Nanobody substitutions against the transcriptional activator RhaR

The target, RhaR from Enterobacteriaceae (possibly a single domain): MDKLITALANSLECPFALDAFCQQEQCSERVLRQQFRAQTGMTINQYLRQVRICHAQYLLQHSPLMISEISMQCGFEDSNYFSVVFTRETGMTPSQWRHLSNQSD

The starting nanobody, numbered sequentially like the target rather than by an antibody scheme: QVQLVESGGGLAQAGGSLRLSCAASGRTSSIFTAAWFRQPPGKEREFVAAGQFIPDSTYYADSVKGRFTISRDNAKNTVYLQMNSLKPEDTAVYYCAANTRPLALGAERYDYWGQGTQVTVSS

Predicted starting complex, target first:
């Protein structure tokens, strides 16, 4: 379980390949999902979504990358959907966050 | 299933410093964001500072930029607010908050709260 949490937290640029992780660890995907939910209170997909938005906040604050490139690096295929999810989770648009967070540095 | 306990509040002189601590216990592996809010006497709770720590990003209210610093000690599951160059306007009850969601500025977006610690700054 700690290996999975670490792998998810470091999954910064691509969708996480749970099937590949389960092959390496020789474990059942179903059992791992159950254990993860019991330990964290979240599904793996919920946790990964939070990691992706946290990474997007970091890139918006610390890089000049276009919002479309940031959405792709964070595993979103559609930058409009990325913007909706980002706004729902953070309370502000990606552009608003970039503007505010660059001023605070 | 996360419990937060603040400490380090008290009385300070204007221009002085205090360091607040927020110790976390329970299911802390799912915490992405920690924040400090404050409630001045007779006013609504207001945002002070927030940090997400995987990866590191911080944001400060304009009124505290350059004076306050949020930080974390992962080994102790503790978040700090270093408050320098204190002003009488900083007098408030300070609350630690934490969330399983990305960094946000609104108090309504935080699920876990401490009990609050009083900070009083005299002129």
């Amino acid at each position: 379980m700690d290996k999975l949490i670490t792998a998810l937290a470091n999954s910064l640029e691509c969708p996480f390949a749970l099937d590949a992780f389960c092959q390496q660890e020789q474990c059942s995907e179903r059992v791992l999902r159950q254990q993860f939910r019991a330990q964290t209170g979240m599904t793996i997909n919920q946790y990964l979504r939070q990691v992706r938005i946290c990474h997007a906040q970091y890139l918006l604050q610390h890089s000049p990358l276009m919002i479309s490139e940031i959405s792709m690096q964070c595993g979103f295929e559609d930058s409009n959907y990325f913007s909706v999810v980002f706004t729902r989770e953070t309370g502000m648009t990606p552009s608003q966050w970039r503007h505010l967070s660059n001023q605070s540095d | 299933q996360v419990q937060l306990v603040e400490s380090g509040g008290g009385l300070a002189q204007a221009g002085g410093s205090l360091r607040l601590s927020c110790a976390a216990s329970g299911r802390t592996s799912s915490i992405f964001t920690a924040a400090w809010f404050r409630q001045p006497p007779g006013k609504e709770r207001e945002f002070v500072a927030a940090g997400q720590f995987i990866p590191d990003s911080t944001y400060y209210a304009d009124s505290v930029k350059g004076r306050f610093t949020i930080s974390r000690d992962n080994a102790k599951n503790t978040v700090y607010l270093q408050m320098n160059s204190l002003k009488p306007e900083d007098t408030a009850v300070y609350y630690c908050a934490a969330n399983t969601r990305p960094l946000a500025l609104g108090a309504e977006r935080y699920d876990y709260w401490g009990q609050g610690t009083q900070v009083t700054v005299s002129s």

Every structure and every effect on binding described here comes from computation, not experiment.

Round 1. Gain, loss or no change from L103I in the nanobody's CDR3, with the starting design as the reference?

Result: A predicted gain, making this variant the new reference. Like leucine, Ile103 rests against the target's Trp97 and hydrogen-bonds through its backbone to Gln57. Elsewhere, the binder's Arg109 gains contact with the target's Gly91, while its Ser57 loses a hydrogen bond to Gln61. These contacts do not clearly explain the gain.

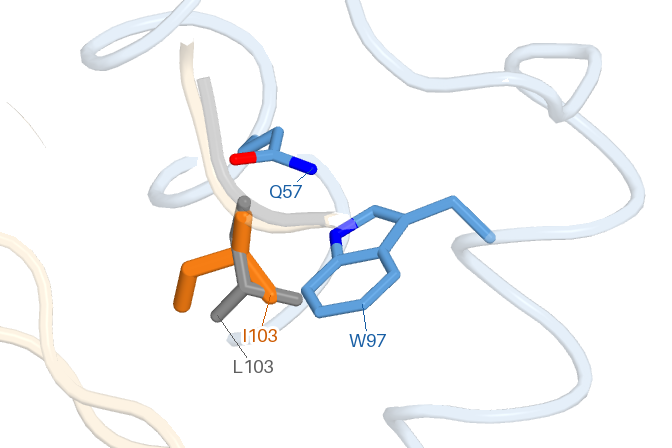
L103I near Gln57 and Trp97, with the old side chain gray, the new one orange and target residues blue. Only one of the repeated predictions is pictured each time, with dashes for its possible hydrogen bonds; only those that persist from model to model count as bonds in the text.

Round 2. Would you keep the P102R variant, altered in CDR3, or drop it?

Result: Drop it; predicted binding suffers greatly. Pro102 nestles against the target's Ile53, Cys54, Gln57 and Thr90, whereas with arginine no reliable complex emerges. A long, charged side chain probably cannot fit this compact, partly nonpolar site, and the loop also loses proline's stiffness.

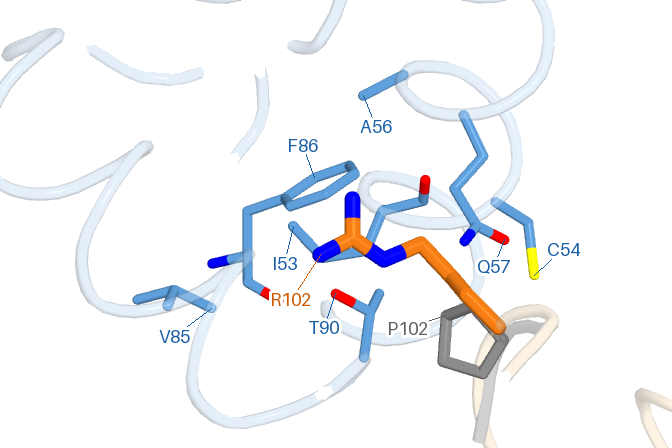
P102R overlaid on the earlier pose, near the target's Ile53, Cys54, Gln57 and Thr90.

Round 3. Is F32M+I103V, in CDR1 and CDR3, worth synthesizing if my goal is tighter binding?

Result: No, it is predicted to bind worse. Met32 meets the same target residues as phenylalanine, namely Tyr47, Gln50, Val51 and Cys54, and Val103 keeps its contacts with Gln57 and Trp97. A flexible chain replacing a flat ring, or a shorter side chain against Trp97, could loosen the fit, but the two effects cannot be separated.

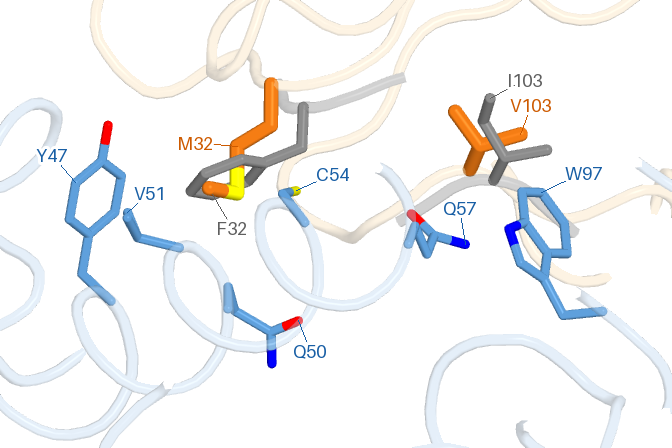
F32M+I103V with the target's Tyr47, Gln50, Val51, Cys54, Gln57 and Trp97.

Round 4. Can you tell me how binding shifts, if at all, with Q52N in CDR2?

Result: It shifts upward in the prediction, and the variant becomes the reference. Gln52 hydrogen-bonds to the backbone of the target's Cys54. Asparagine, one carbon shorter, still touches Cys54 but bonds to Gln57 instead. The shorter reach may suit that partner well enough to outweigh lost contacts with the target's Ala9 and Thr90.

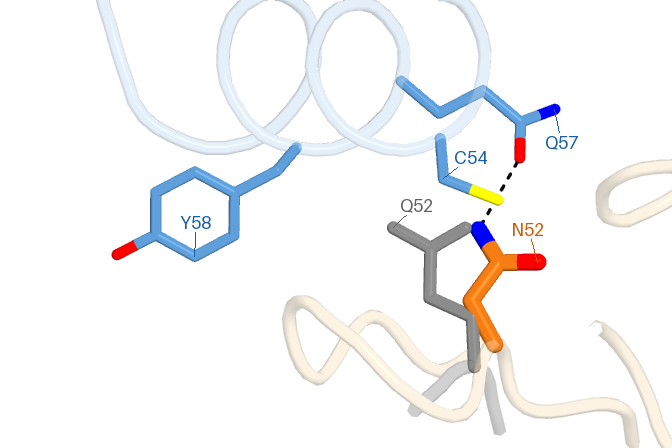
Q52N beside the target's Cys54, Gln57 and Tyr58.

Round 5. How does I103L, restoring the original CDR3 residue, alter the way the binder recognises the target?

Result: Predicted recognition is essentially unchanged, so the reference keeps Ile103. Both residues touch the target's Trp97 and make the backbone bond to Gln57. With Asn52 present in the binder, either isomer seems to serve, so isoleucine's earlier advantage may depend on context.

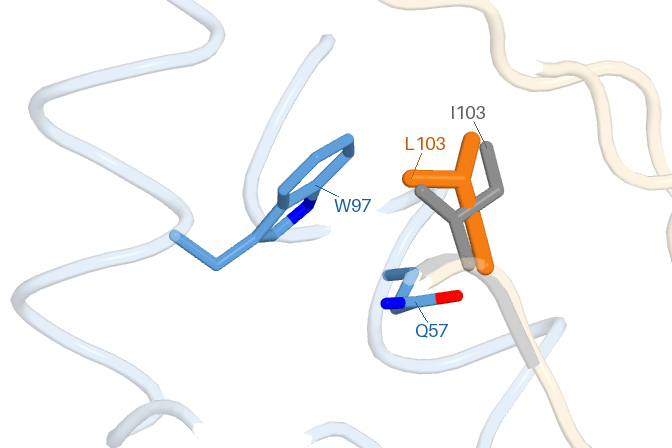
I103L beside the target's Gln57 and Trp97.

Round 6. I need a binder at least as good as the reference. Does P55K, in CDR2, clear that bar?

Result: No, it is predicted to fall short. Pro55 lies against the target's Cys54, His55 and Tyr58. Lysine reaches the backbone of Ala9 for a hydrogen bond but leaves Tyr58, and the binder's Asn52 loses its bond to Gln57. The new bond apparently does not repay the disturbance to the loop.

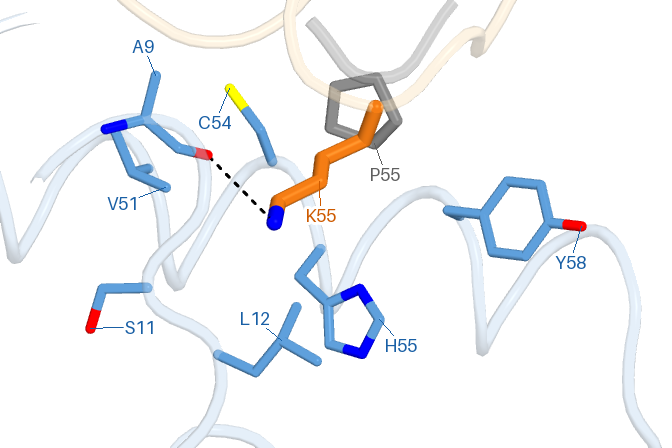
P55K among the target's Ala9, Cys54, His55 and Tyr58.

Round 7. Gain, loss or no change from R27Y in CDR1?

Result: A predicted loss. Arg27 hydrogen-bonds to the backbone of the target's Ala38 and touches Gln39 and Thr40. Tyrosine instead contacts Ile5 and bonds to Gln39. The binder's Ser30 also trades its contacts with Thr40's backbone and Met42 for Tyr47, suggesting that the ring seats the loop less favorably.

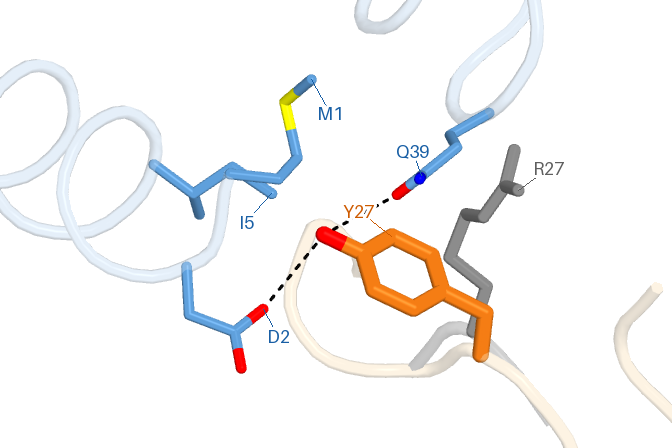
R27Y near the target's Ile5 and Gln39, with the old binder overlaid on the new pose.

Round 8. Would you keep the F32Y variant, altered in CDR1, or drop it?

Result: Drop it; predicted binding falls sharply, and no dependable pose is found. Phe32 sits among the target's Tyr47, Gln50, Val51 and Cys54. Tyrosine adds only a hydroxyl, so this largely nonpolar site may lack either the room or a hydrogen-bonding partner for it.

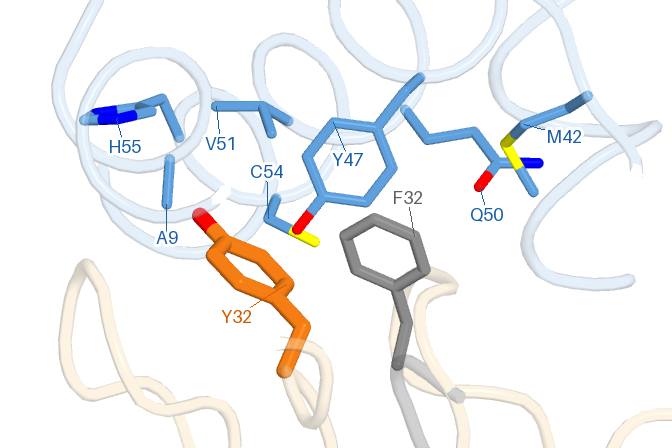
F32Y with the target's Tyr47, Gln50, Val51 and Cys54.

Round 9. Is T100V, in CDR3, worth synthesizing for tighter binding?

Result: No, it is expected to bind worse. Thr100 only grazes the target's Met42 and Gln50. Valine, with a methyl in place of the hydroxyl, presses on Met42, but the binder's Ser30 loses both Met42 and its bond to Thr40's backbone. The new nonpolar contact seems to come at CDR1's expense.

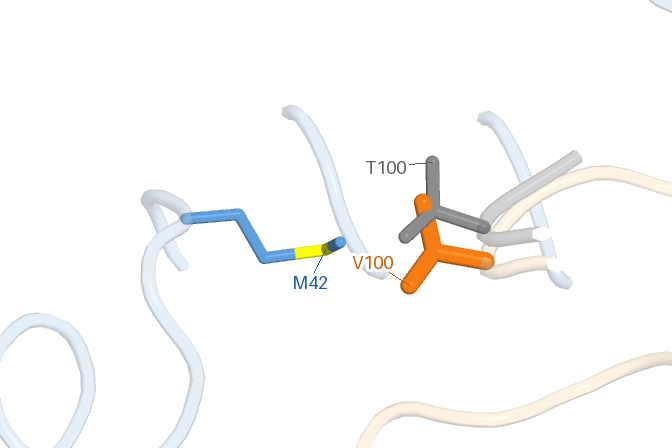
T100V beside the target's Met42.

Round 10. How does binding shift, if at all, with S30V in CDR1?

Result: The prediction shifts downward. Valine preserves serine's contacts with the target's Thr40 and Met42 but has no hydroxyl to bond with Thr40's backbone. Since little else changes, that hydrogen bond is the likely missing ingredient.

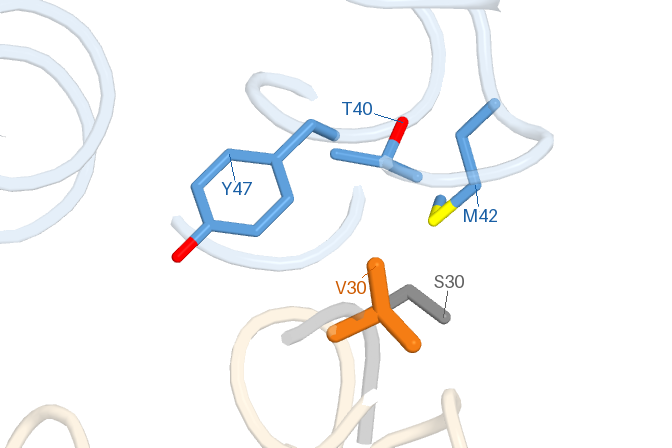
S30V near the target's Thr40, Met42 and Tyr47.

Round 11. How does T100I, in CDR3, alter recognition of the target?

Result: Modelled recognition worsens greatly. Where threonine makes only glancing contact, isoleucine leans on the target's Met42 and Tyr47. The binder's Ser30 again loses Met42 and its hydrogen bond, and its Arg27 leaves Thr40. Together with valine, this suggests that nonpolar groups here displace CDR1, with added bulk costing more.

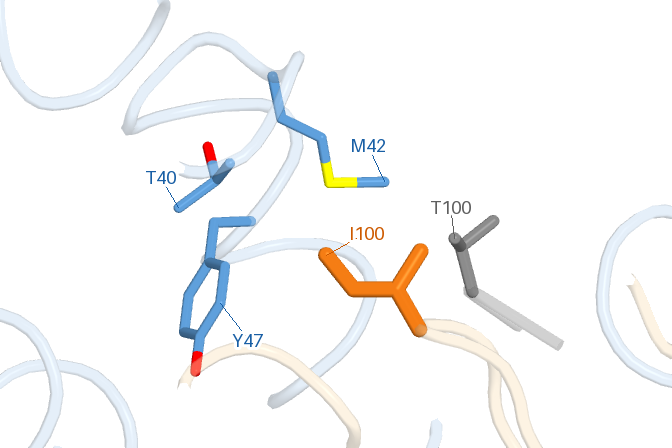
T100I near the target's Thr40, Met42 and Tyr47.

Round 12. Does P55D, in CDR2, give a binder at least as good as the reference?

Result: No, its predicted binding falls short. Aspartate keeps the target's Tyr58 but gives up proline's contacts with Cys54 and His55. The binder's Ile54 gains Val51 and Cys54, yet its Asn52 and Ser30 lose their hydrogen bonds. Both charged replacements break the Asn52 bond, hinting that a charge of either sign unsettles this loop.

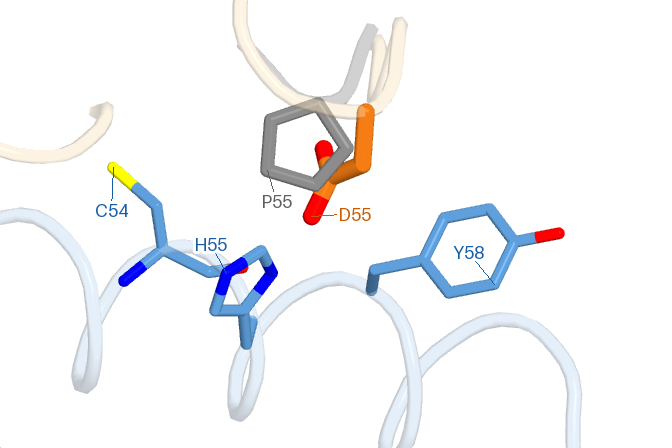
P55D beside the target's Cys54, His55 and Tyr58.

Round 13. Gain, loss or no change from P102K in CDR3?

Result: A large predicted loss. Proline's snug contact with the target's Ile53 and Cys54 gives way to a complex that cannot be modelled with confidence. Lysine echoes arginine, supporting the idea that this site rejects long, charged side chains or depends on proline's shape.

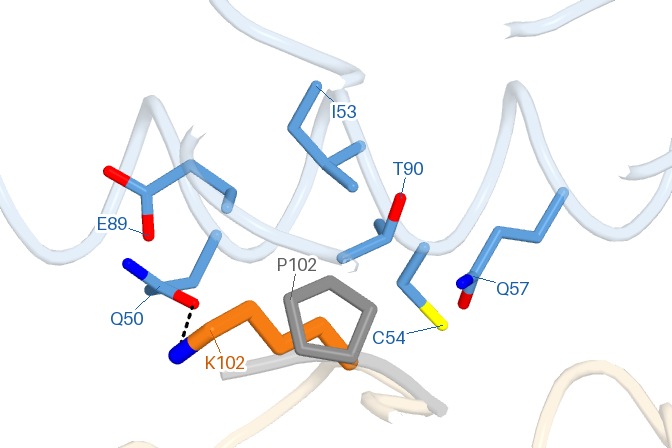
P102K among the target's Gln50, Ile53, Cys54, Gln57 and Thr90.

Round 14. Would you keep P55G+A104S, in CDR2 and CDR3, or drop it?

Result: Keep it; predicted binding improves, and it becomes the reference. Gly55 only brushes the target's His55 and Tyr58, which proline lay against, while the neighboring binder residue Ile54 gains Ala9, Val51 and Cys54. The binder's Ala104 hardly reaches the target's Thr90 and Met92, but serine hydrogen-bonds to Thr90's backbone. Glycine may let CDR2 settle while serine anchors CDR3, though neither is tested alone.

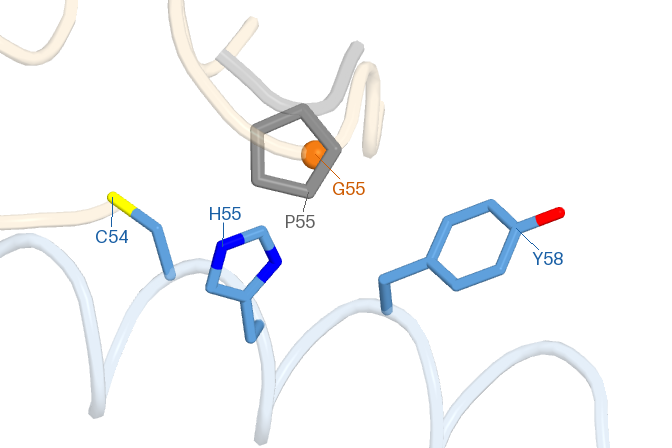
The P55G part of the pair, near the target's Cys54, His55 and Tyr58.

Round 15. Is R101G, in CDR3, worth synthesizing if I want tighter binding?

Result: No, the prediction is for weaker binding. Arg101 lies against the target's Glu89 and forms a salt bridge with it, whereas glycine merely skims Gln50 and Cys54. Losing the charge pair is a plausible cause, although the binder's Ser30 also loses its hold on Thr40's backbone and Met42.

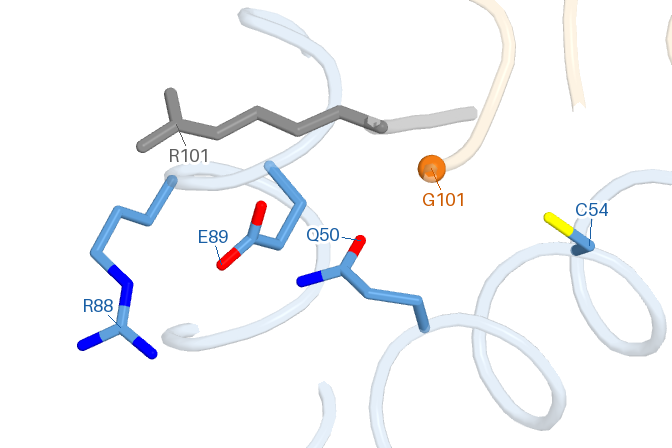
R101G with the target's Gln50, Cys54, Arg88 and Glu89.

Round 16. Could you tell me how binding shifts, if at all, with F32V+R101K, in CDR1 and CDR3?

Result: Computed binding shifts downward. Valine scarcely reaches the target's Tyr47, Gln50 and Cys54, and loses Val51. Lysine retains the salt bridge to Glu89 but not arginine's packing against it, and the binder's Asn52 loses its bond to Gln57. An underfilled phenylalanine site is a reasonable suspect, but either substitution could contribute.

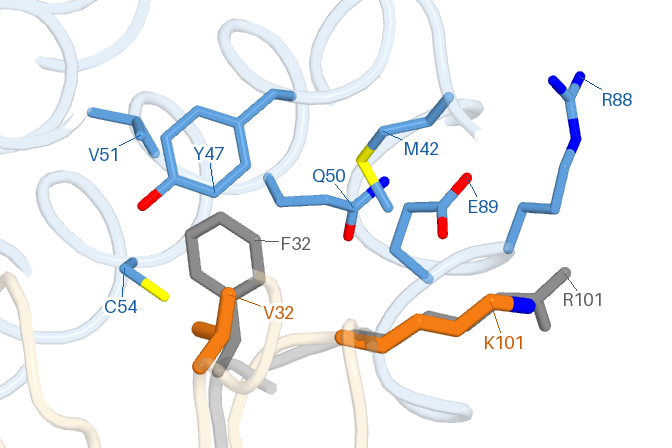
F32V+R101K with the target's Tyr47, Gln50, Val51, Cys54 and Glu89.

Round 17. How does S57H+P102D, in CDR2 and CDR3, alter the way the binder recognises the target?

Result: Predicted recognition is far worse, with no trustworthy pose. In the reference, the binder's Ser57 hydrogen-bonds to the target's Gln61 and Tyr58's backbone, and Pro102 sits against Ile53 and Cys54. A charge at this nonpolar spot would fit the earlier Pro102 losses, but the bulkier histidine may also be responsible.

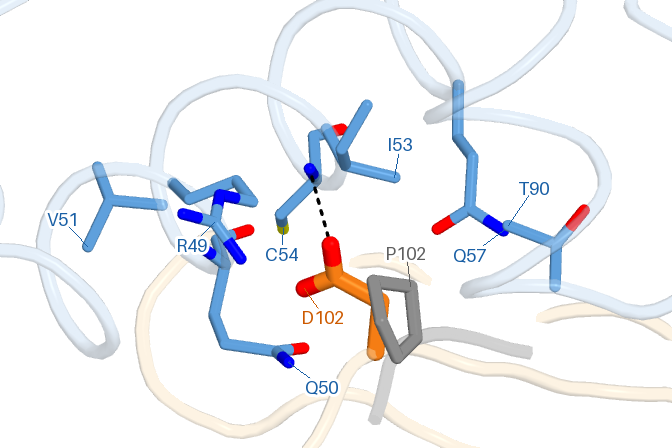
The P102D part of the pair, near the target's Gln50, Ile53, Cys54 and Gln57.

Round 18. I need to match or beat the reference. Does G106L, in CDR3, clear that bar?

Result: No, it is predicted to fall far short. Gly106 has no consistent target contact, and leucine adds one with the target's Gly91. Over in CDR1, however, Arg27 leaves the target's Gly41, and Ser30 loses Met42 and its bond to Thr40. Glycine may permit a loop shape or close approach that leucine prevents.

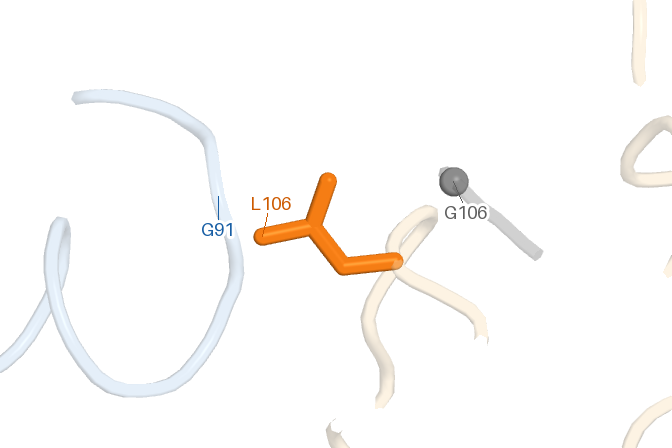
G106L beside the target's Gly91.

Round 19. Gain, loss or no change from F32L+R109Y, in CDR1 and CDR3?

Result: A predicted loss. Leucine keeps phenylalanine's partners on the target. Tyr109 lies against Glu89, Thr90 and Gly91 but lacks arginine's hydrogen bonds to the backbone of Arg88 and Glu89. CDR1 also rearranges, gaining contacts with Asp2, Ile5 and Tyr47 while losing Ser30's bond to Thr40. The missing bonds may matter, but neither substitution can be singled out.

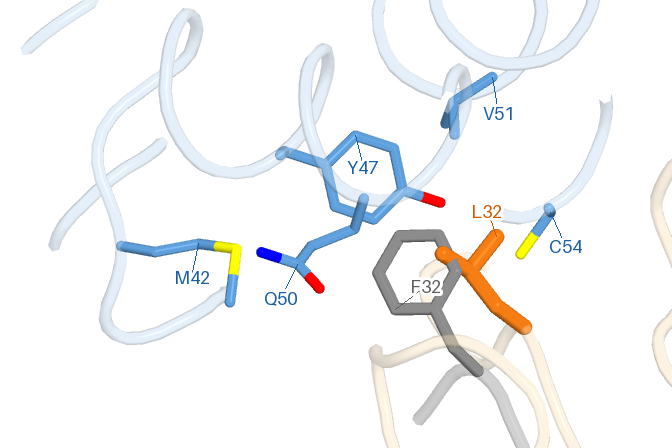
The F32L part of the pair, among the target's Met42, Tyr47, Gln50, Val51 and Cys54.

The best design overall is the reference from round 14, carrying Q52N+P55G+L103I+A104S. It is predicted to bind far better than the starting nanobody, and its modelled interface has moderate confidence.

Its sequence: QVQLVESGGGLAQAGGSLRLSCAASGRTSSIFTAAWFRQPPGKEREFVAAGNFIGDSTYYADSVKGRFTISRDNAKNTVYLQMNSLKPEDTAVYYCAANTRPISLGAERYDYWGQGTQVTVSS

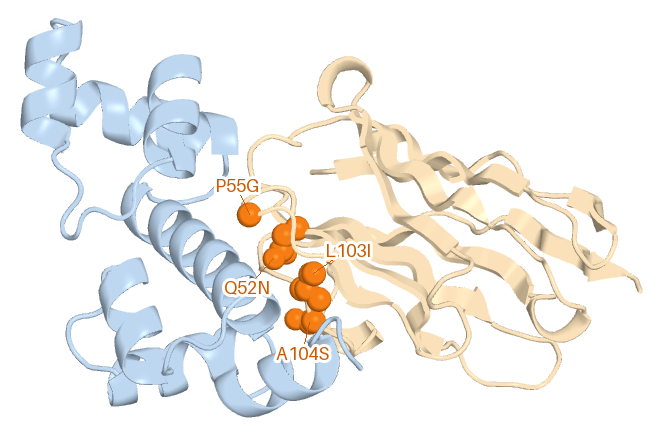
The final complex, with the target pale blue, the binder pale orange and side chains differing from the start as orange spheres.

The predictions favor compact or nonpolar side chains against the target's helical surface from Tyr47 to Cys54. In the binder, that means Phe32 and Pro102, with Ile54 alongside and isoleucine or leucine at 103 against the target's Trp97.

Around this core, they favor well-placed polar groups: binder Ser30 at the target's Thr40 backbone, Asn52 at Gln57, Arg101 at Glu89 and Arg109 at the backbone of Arg88 and Glu89. Binder Gly55 and Ser104 are supported as a pair, while Arg27, Thr100 and Gly106 each outperform the replacements tried.

They disfavor tyrosine at binder position 32, charges at 55 or 102, nonpolar branches at 100 and bulk at 106. A new contact is often a poor trade when an existing hydrogen bond disappears, especially the one from the binder's Ser30 to the target's Thr40.